The target is a GNAT family N-acetyltransferase from Arsenicicoccus.

Target sequence: MTDVQVTNNPEQHRYEARIDGELAGFAEYQLTDDLAEFTHTEVDPAFEGKGVGSALARYGLDDVREQGTRKVKPTCPFIKGWIERHREYEPLVYGG

Starting antibody Fv, with VH and VL each numbered sequentially: VH: QVQLVQSGAEVKKPGASVKVSCKASGYTFTSNDINWVRQATGQGLEWMGGMNPKNGKTGYAQKFQGRVTMTTNTAISTAYMELSSLRSEDTAVYYCVRVANFLTDDGIVVALDPWGQGTLVTVSS VL: QSVLTQPPSASGTPGQRVTISCSGSSSNIGRRGVSWYQQLPGTAPKLLIYSNKKRLSGVPDRFSGSKSGTSASLAIGGLQSEDEADYYCAAKLSIDSFVYVFGGGTRLTVL

Folding the sequences together gives this model.
């Protein structure tokens, strides 16, 4: 049973995490032709401890990598710290 | 040090408008929402609305919809709240407050910190 | 509009432990994190607790928060005269919304 479902909402410029159909968190981004800037990663405290932030980071970074057109600029401190702990994503980082 | 400094006290007549300013320092102004909360003398806190300075989105309490406008000037890191058609019951201290981001192991959570010092608006004939 | 209910007053003597309740609904406290604010006389509110139980840096550990179901509590242990203030709970209506709701406030008197 999948606890956290992540999707991309391009109209809202964010990845969205849902648990049992309820919005549990989101990771906002801003895109240019060459960059995906991850600006904010907010999590609903009601879903604390369920890996919502990690699911958003993994899905969002994997999505940017699969698209293959952009580097990541992690201005959100959560995403920045998450990448520092998951160094396999460092080649995706702008300037990294 | 993050700081919100508001404009000074105002005295207005019924039917007028007031515009309170809130200058932010010590952080990147566009990284956080700004909220406005008022408090009539001896009363509780009343949320008025909020604004995202990065994209200009606003949300207003239903009670103030149509009378309140929240704006920013990002070049000078300043938020504004304008309340029109003032009545005596609008006499209150008006606070701006930042929606602070708190990093946790599983993402960011928010709460209101810091608050401006407050601006007394007195509406009397 | 969703209202958070607090007792209008509370009291204690120095050294005692006092709790202040905040009752809401499934649409606010039940689904959202609760934050707590202290307002000393003549001053702006200050954040004490966020995300139900996390203390802001610099807040003494005698302040603690908890939440169960649709109810939250602020506890103040080792009560001191400077704790005499108004205390407000607050919650955001949804992660997607600007909207905050505040409790009516509790005036704490230190006897």
């Amino acid at each position: 049973m999948t606890d956290v479902q992540v999707t991309n909402n391009p109209e809202q410029h964010r990845y969205e995490a849902r648990i049992d159909g309820e919005l549990a968190g989101f990771a906002e981004y801003q895109l240019t032709d060459d960059l995906a800037e991850f600006t904010h990663t907010e999590v609903d405290p009601a879903f604390e401890g369920k890996g919502v932030g990690s699911a958003l980071a993994r899905y969002g970074l994997d999505d940017v990598r699969e698209q293959g057109t952009r580097k990541v600029k992690p201005t959100c401190p959560f995403i920045k710290g998450w990448i520092e702990r998951h160094r396999e994503y460092e080649p995706l980082v702008y300037g990294g | 040090q993050v700081q919100l400094v508001q404009s000074g006290a105002e005295v207005k007549k019924p039917g007028a408008s007031v515009k309170v300013s809130c200058k932010a320092s010590g952080y990147t102004f566009t990284s956080n929402d700004i909220n406005w909360v008022r408090q009539a003398t001896g009363q509780g806190l009343e949320w008025m609305g909020g604004m995202n300075p990065k994209n200009g989105k606003t949300g207003y309490a239903q009670k103030f919809q149509g009378r309140v406008t929240m704006t920013t000037n990002t070049a000078i890191s300043t938020a504004y709240m304008e309340l029109s058609s003032l009545r005596s019951e609008d006499t209150a201290v008006y606070y701006c407050v930042r929606v602070a981001n708190f990093l946790t192991d599983d993402g960011i959570v928010v709460a209101l910190d810091p608050w401006g010092q407050g601006t007394l608006v007195t509406v009397s004939s | 509009q969703s209202v958070l209910t607090q007792p209008p007053s509370a009291s204690g003597t120095p050294g005692q432990r006092v709790t202040i309740s905040c009752s809401g609904s499934s649409s606010n406290i039940g689904r959202r994190g609760v934050s707590w604010y202290q307002q000393l006389p003549g001053t702006a509110p200050k954040l004490l607790i966020y995300s139900n139980k996390k203390r802001l840096s610099g807040v003494p550990d005698r302040f603690s928060g908890s939440k169960s179901g649709t109810s939250a509590s602020l506890a103040i242990g080792g009560l001191q005269s400077e704790d005499e203030a108004d205390y407000y709970c607050a919650a955001k209506l949804s992660i997607d919304s600007f909207v905050y709701v505040f409790g009516g406030g509790t005036r704490l008197t230190v006897l």

All structures here are computed rather than measured, so every effect on binding is a prediction.

The first variant makes three changes to the starting design, our initial template: VH N101Y, VH G107M and VL K54H. In CDR-H3, Asn101 grazes target His40, and Gly107 lies lightly against target Thr41, Val43 and Phe78. In CDR-L2, Lys54 forms a salt bridge with target Glu48. The thing to know about this combination is that it greatly weakens the predicted interaction. The model finds no reliable placement for the antibody, and the blame cannot be divided among the changes.

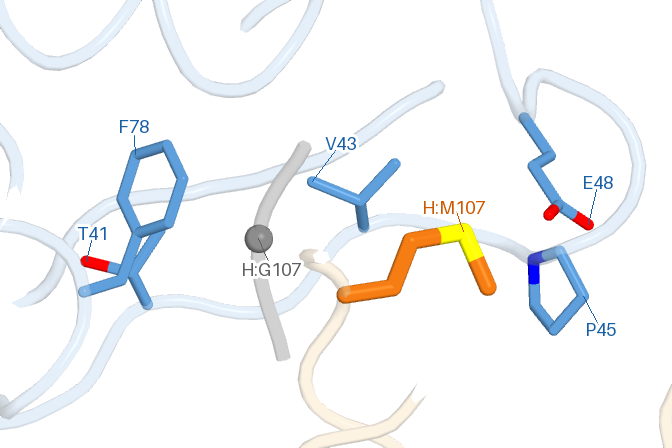
VH G107M near target Thr41, Val43 and Phe78, with the old residue gray, the new one orange and the target's residues blue. Each close-up shows one of several predicted models, with close polar atoms joined by dashes; the text goes by what most predictions agree on, which may be fewer bonds.

Next come VH L103M, VH G107R and VL R32Q. Along the loop from Gly107, VH Leu103 rests on target Pro77 and Phe78, while Arg32 of CDR-L1 pairs with target Asp44. The computed verdict on this trio: strongly unfavorable. No dependable complex emerges, so lost charge pairing, altered packing and crowding at the glycine all remain possible causes.

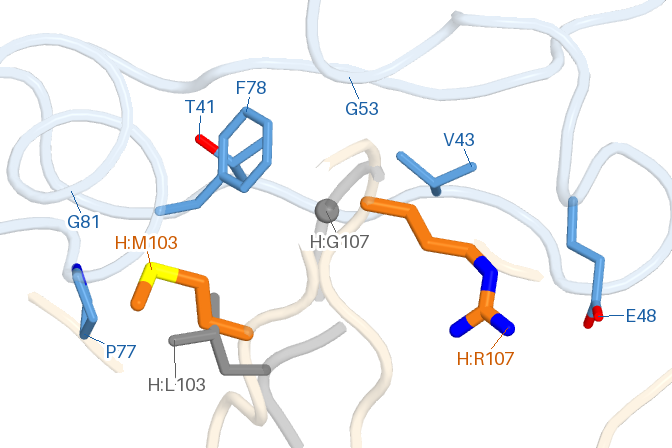
VH L103M and G107R, with target Thr41, Val43, Pro77 and Phe78.

VH G107S, made alone, adds a small side chain where glycine skims target Thr41, Val43 and Phe78. It leaves the antibody a much weaker predicted binder, with no well-defined bound position. Glycine fits tight spaces and allows backbone angles that other residues resist, and this loop may need either property.

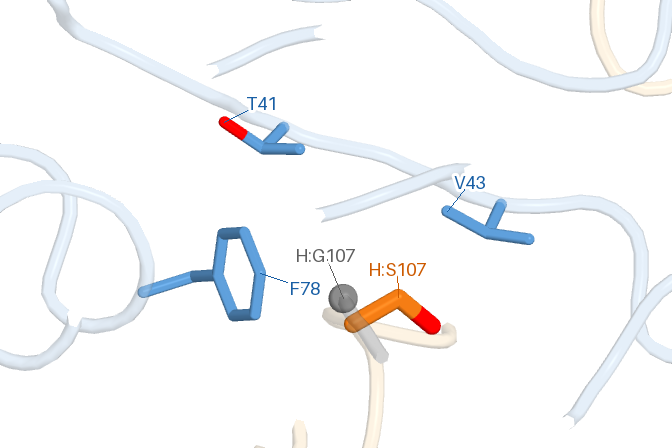
VH G107S beside target Thr41, Val43 and Phe78.

VH Val110, in CDR-H3, sits against target Glu42. The binder is modified through V110R, and its predicted affinity falls. Arginine beside glutamate sounds attractive, but no trustworthy structure supports the pairing. Target Glu42 already has a partner in VL Lys92, so another long, positive side chain may only crowd the site.

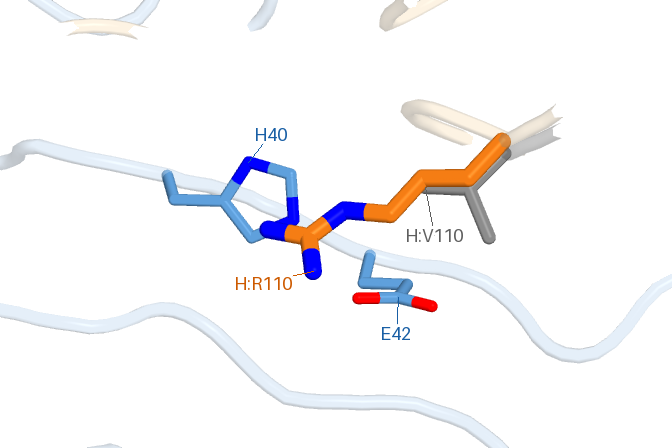
VH V110R near target His40 and Glu42.

VH L103I moves the branch point of the side chain that covers target Pro77 and Phe78. Relative to the template, it seems to disfavor complex formation in the model. Isoleucine keeps the proline contact but loses the phenylalanine. Since both side chains are hydrophobic and equal in size, shape is the likely reason.

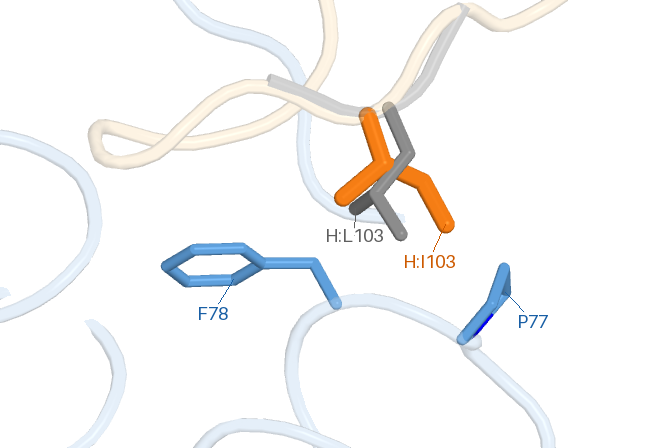
VH L103I with target Pro77 and Phe78.

VH I108R replaces a CDR-H3 residue that nestles against target His40, Thr41 and Pro77 and forms backbone-to-backbone hydrogen bonds with target Thr41 and Val43. The consequence is that predicted binding worsens sharply. The complex can no longer be modelled with confidence. A flexible, charged side chain probably suits this partly nonpolar surface poorly and may disturb the backbone pairing.

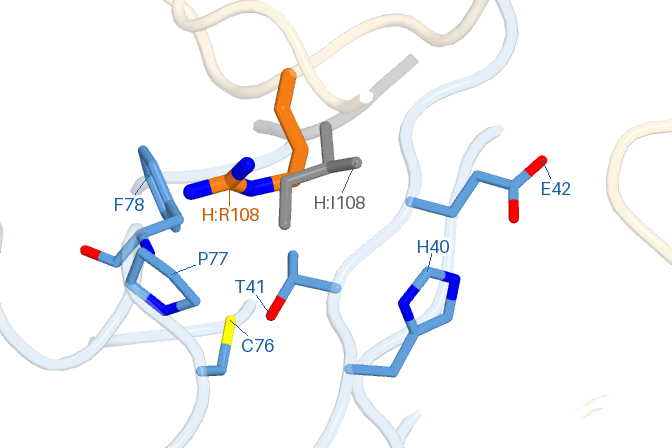
VH I108R among target His40, Thr41, Pro77 and Phe78.

VH N101H alters the asparagine that only brushes target His40. The thing to know about this change is that it greatly strengthens the predicted interaction. The new histidine packs against target His40, and VH Asp106 gains a hydrogen bond to the backbone of target Ser54. The ring plausibly offers a broader contact surface than the amide does. This variant becomes the template.

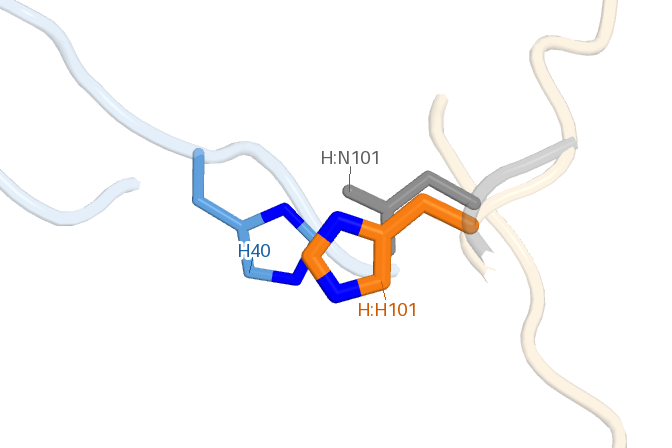
VH N101H beside target His40.

VH G107L puts a hydrophobic side chain on the glycine bordering target Thr41, Val43 and Phe78. Its predicted effect: strongly unfavorable, with no credible docking. The largely nonpolar surroundings might seem to invite leucine, but space or backbone geometry apparently matters more.

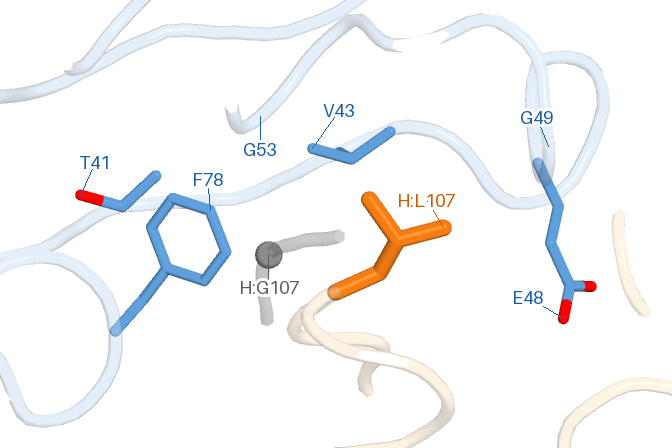
VH G107L near target Thr41, Val43, Gly53 and Phe78.

VL I95F enlarges a CDR-L3 residue that contacts target Leu23, Phe26, Glu42, Val43 and Asp44. It leaves the antibody about as good a binder in the prediction. The ring keeps those contacts and reaches target Ala24 and Gly25, while VL Arg32 stops packing against target Asp44. Gain and loss may cancel, and the template keeps isoleucine.

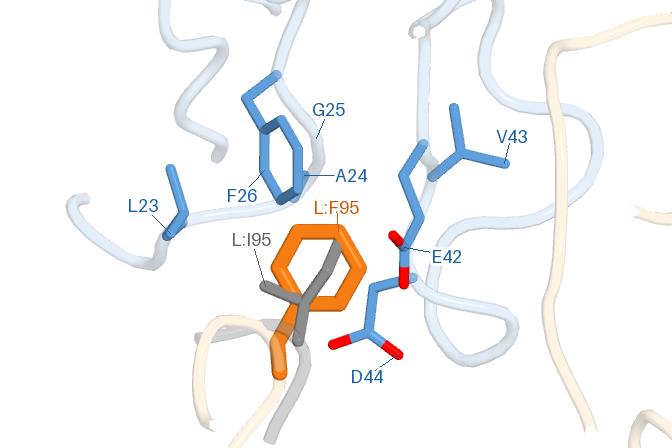
VL I95F with target Leu23 through Phe26 and Glu42 through Asp44.

VH V110A trims the valine resting on target Glu42. With this modification, predicted affinity falls steeply. Alanine hardly reaches the glutamate. VH Asp106 also loses its backbone partners at target Gly51 and Val52 and picks up Gly49, while VH Ile108 gains contact with target Phe78. These shifts suggest that valine helps hold the whole loop in position, a job for which arginine, too, may be the wrong shape.

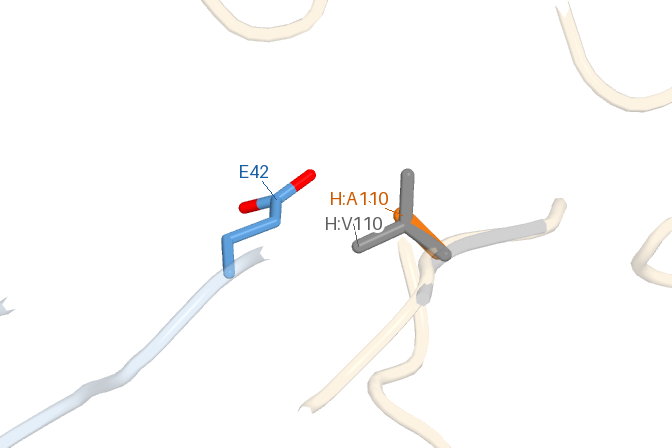
VH V110A beside target Glu42.

VL D96E lengthens a CDR-L3 aspartate that forms a salt bridge with target Arg14 and leans on target Leu23. Compared with the template, it appears to disfavor the modelled complex. Both interactions persist, so the contacts do not explain the result. Glutamate's extra flexibility is one possible cost.

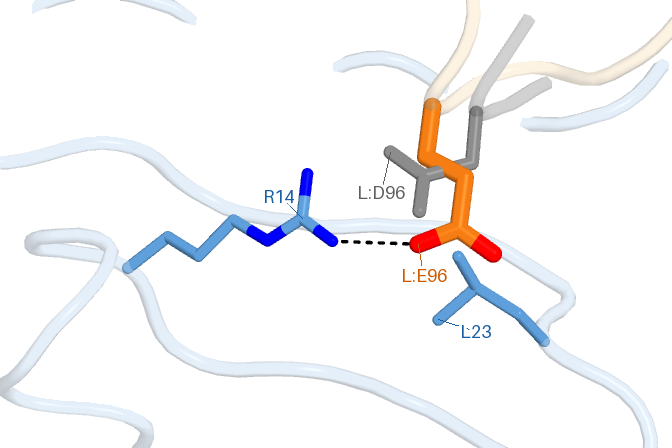
VL D96E with target Arg14 and Leu23.

VH G107Y brings an aromatic ring to the glycine's place beside target Thr41, Val43 and Phe78. As a consequence, computed binding worsens greatly, and the bound arrangement is uncertain. Serine, leucine and tyrosine have now each failed alone, which points to a need for glycine itself.

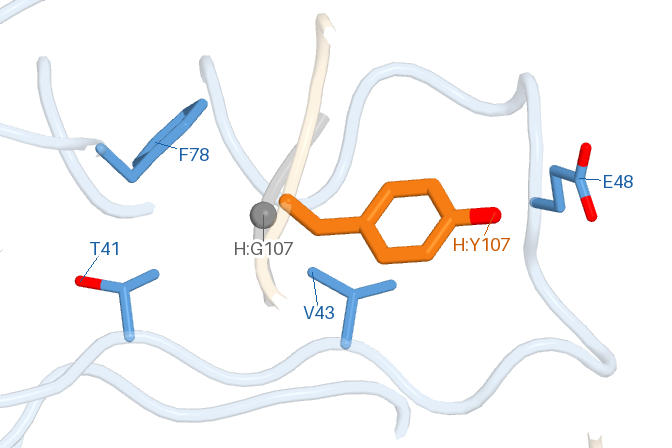
VH G107Y near target Thr41, Val43, Glu48 and Phe78.

VH D106F removes a CDR-H3 aspartate that hydrogen-bonds to the target backbone from Gly51 through Ser54 and presses against Gly51 and Val52. The thing to know here is that the predicted interaction strengthens. Phenylalanine settles instead on target Val43, Pro45 and Glu48. VL Lys54 loses its salt bridge to that glutamate, and VH Asp105 brings a like charge close to it. Burying nonpolar surface presumably outweighs these costs and the lost hydrogen bonds. The template now carries VH N101H and D106F.

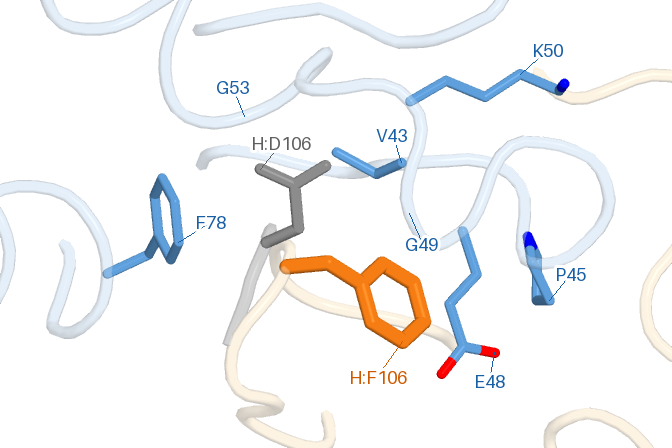
VH D106F with target Val43, Pro45, Glu48 and Gly53.

VH F106Y, VH V109F and VL R32K are made together. VH Phe106 covers target Val43, Pro45 and Glu48, VH Val109 shares that proline, and VL Arg32 pairs with target Asp44. The computed verdict on the set: unfavorable. Tyrosine shifts to target Glu48 and Gly49, VH Phe109 takes over the vacated patch, and VL Lys32 makes no lasting contact, although VL Lys54 regains its salt bridge. Competition between the rings or the lost arginine pairing could be responsible.

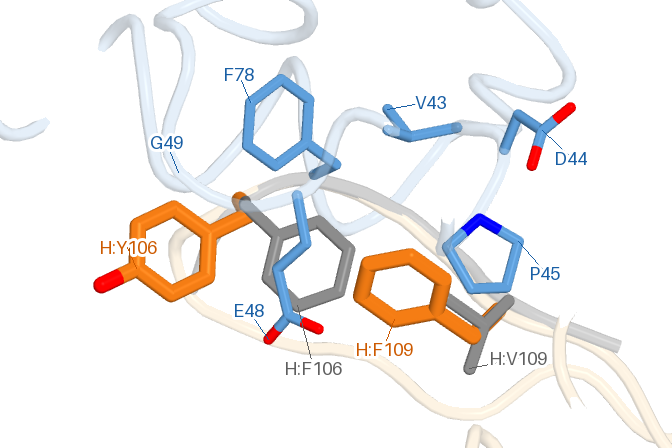
VH F106Y and V109F near target Val43, Pro45, Glu48 and Gly49.

VL S51N changes a CDR-L2 serine at the fringe of target Pro45. It leaves the antibody a roughly equal predicted binder. Asparagine makes the same glancing contact, and a new hydrogen bond from VH Lys57 to target Gln12 brings no evident benefit. Serine stays in the template.

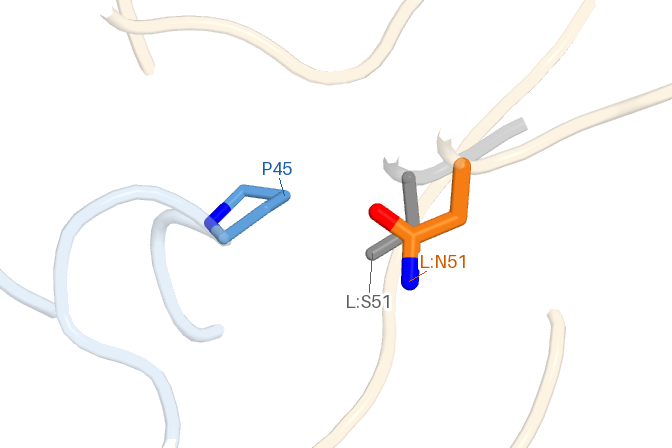
VL S51N beside target Pro45.

The next variant combines VH S31D, VH T104M and VL K53Y. Ser31 in CDR-H1 and Lys53 in CDR-L2 have no stable target contact, and Thr104 in CDR-H3 just reaches target Phe78. The binder is modified at these sites, and its predicted affinity rises. Methionine still only grazes the phenylalanine, and the other new residues make no steady contact, so the contacts do not explain the gain. All three changes enter the template, with none individually credited.

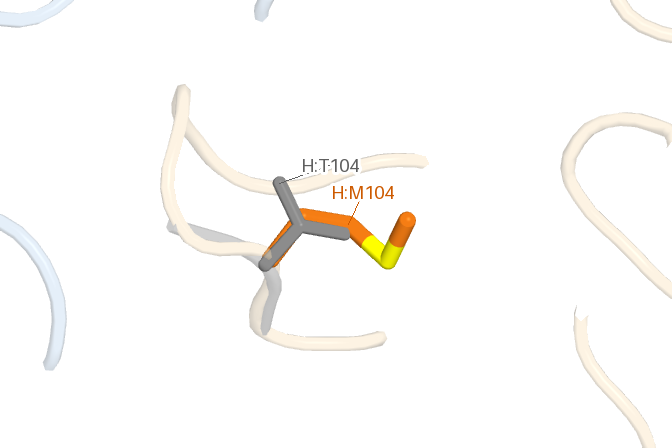
VH T104M, with no target residue close enough to be drawn.

VH H101R, VL G33A and VL S51Y replace the histidine lying on target His40 and two small residues that skim target Pro45. Relative to the template, they seem to disfavor complex formation strongly in the model. Yet arginine keeps the packing on target His40, hydrogen-bonds to it and forms a salt bridge with target Glu28. Both new VL residues pack against target Pro45, and the tyrosine hydrogen-bonds to target Glu48. Meanwhile, VH Phe106 and Val109 lose the proline, and VL Arg32 loses a salt bridge to target Glu22. The new contacts may be displacing more valuable ones.

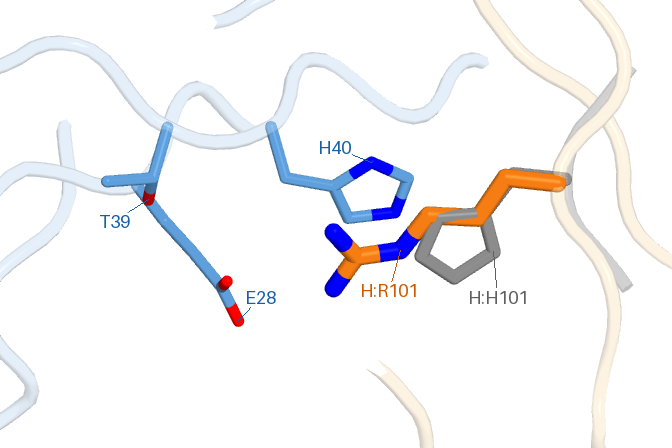
VH H101R with target Glu28, Thr39 and His40.

The best design overall carries VH S31D, N101H, T104M and D106F with VL K53Y. Its interface is modelled with confidence, and it is predicted to bind far better than the starting design.

Final sequence: VH: QVQLVQSGAEVKKPGASVKVSCKASGYTFTDNDINWVRQATGQGLEWMGGMNPKNGKTGYAQKFQGRVTMTTNTAISTAYMELSSLRSEDTAVYYCVRVAHFLMDFGIVVALDPWGQGTLVTVSS VL: QSVLTQPPSASGTPGQRVTISCSGSSSNIGRRGVSWYQQLPGTAPKLLIYSNYKRLSGVPDRFSGSKSGTSASLAIGGLQSEDEADYYCAAKLSIDSFVYVFGGGTRLTVL

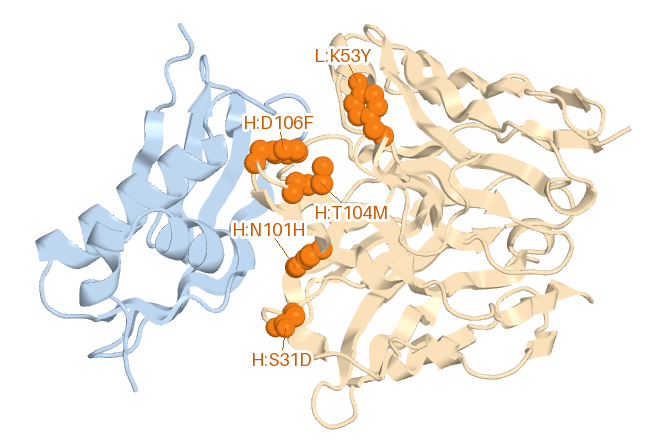
The final complex, with the target pale blue, the binder pale orange and the side chains that differ from the start as orange spheres.

The predictions favor an interface built around a closely fitted CDR-H3. VH Ile108 pairs its backbone with target Thr41 and Val43 and joins VH Leu103 in covering target Pro77 and Phe78. Histidine suits VH position 101, against target His40. Phenylalanine at VH 106 and valine at VH 109 supply nonpolar contact around target Pro45. Glycine is preferred at VH 107, and valine at VH 110.

On VL, the favored arrangement is a hydrophobic residue at position 95, either isoleucine or phenylalanine, surrounded by complementary charges. VL Arg31, Arg32 and Lys92 meet the acidic target residues Glu22, Asp44 and Glu42, and VL Asp96 meets target Arg14.

The predictions argue against adding a side chain at VH 107, placing arginine at VH 108 or 110, or shrinking VH Val110. Even conservative changes such as VH L103I and VL D96E carry a cost. Extra bulk around target Pro45 also looks risky once VH Phe106 is in place, though that evidence comes from combined changes.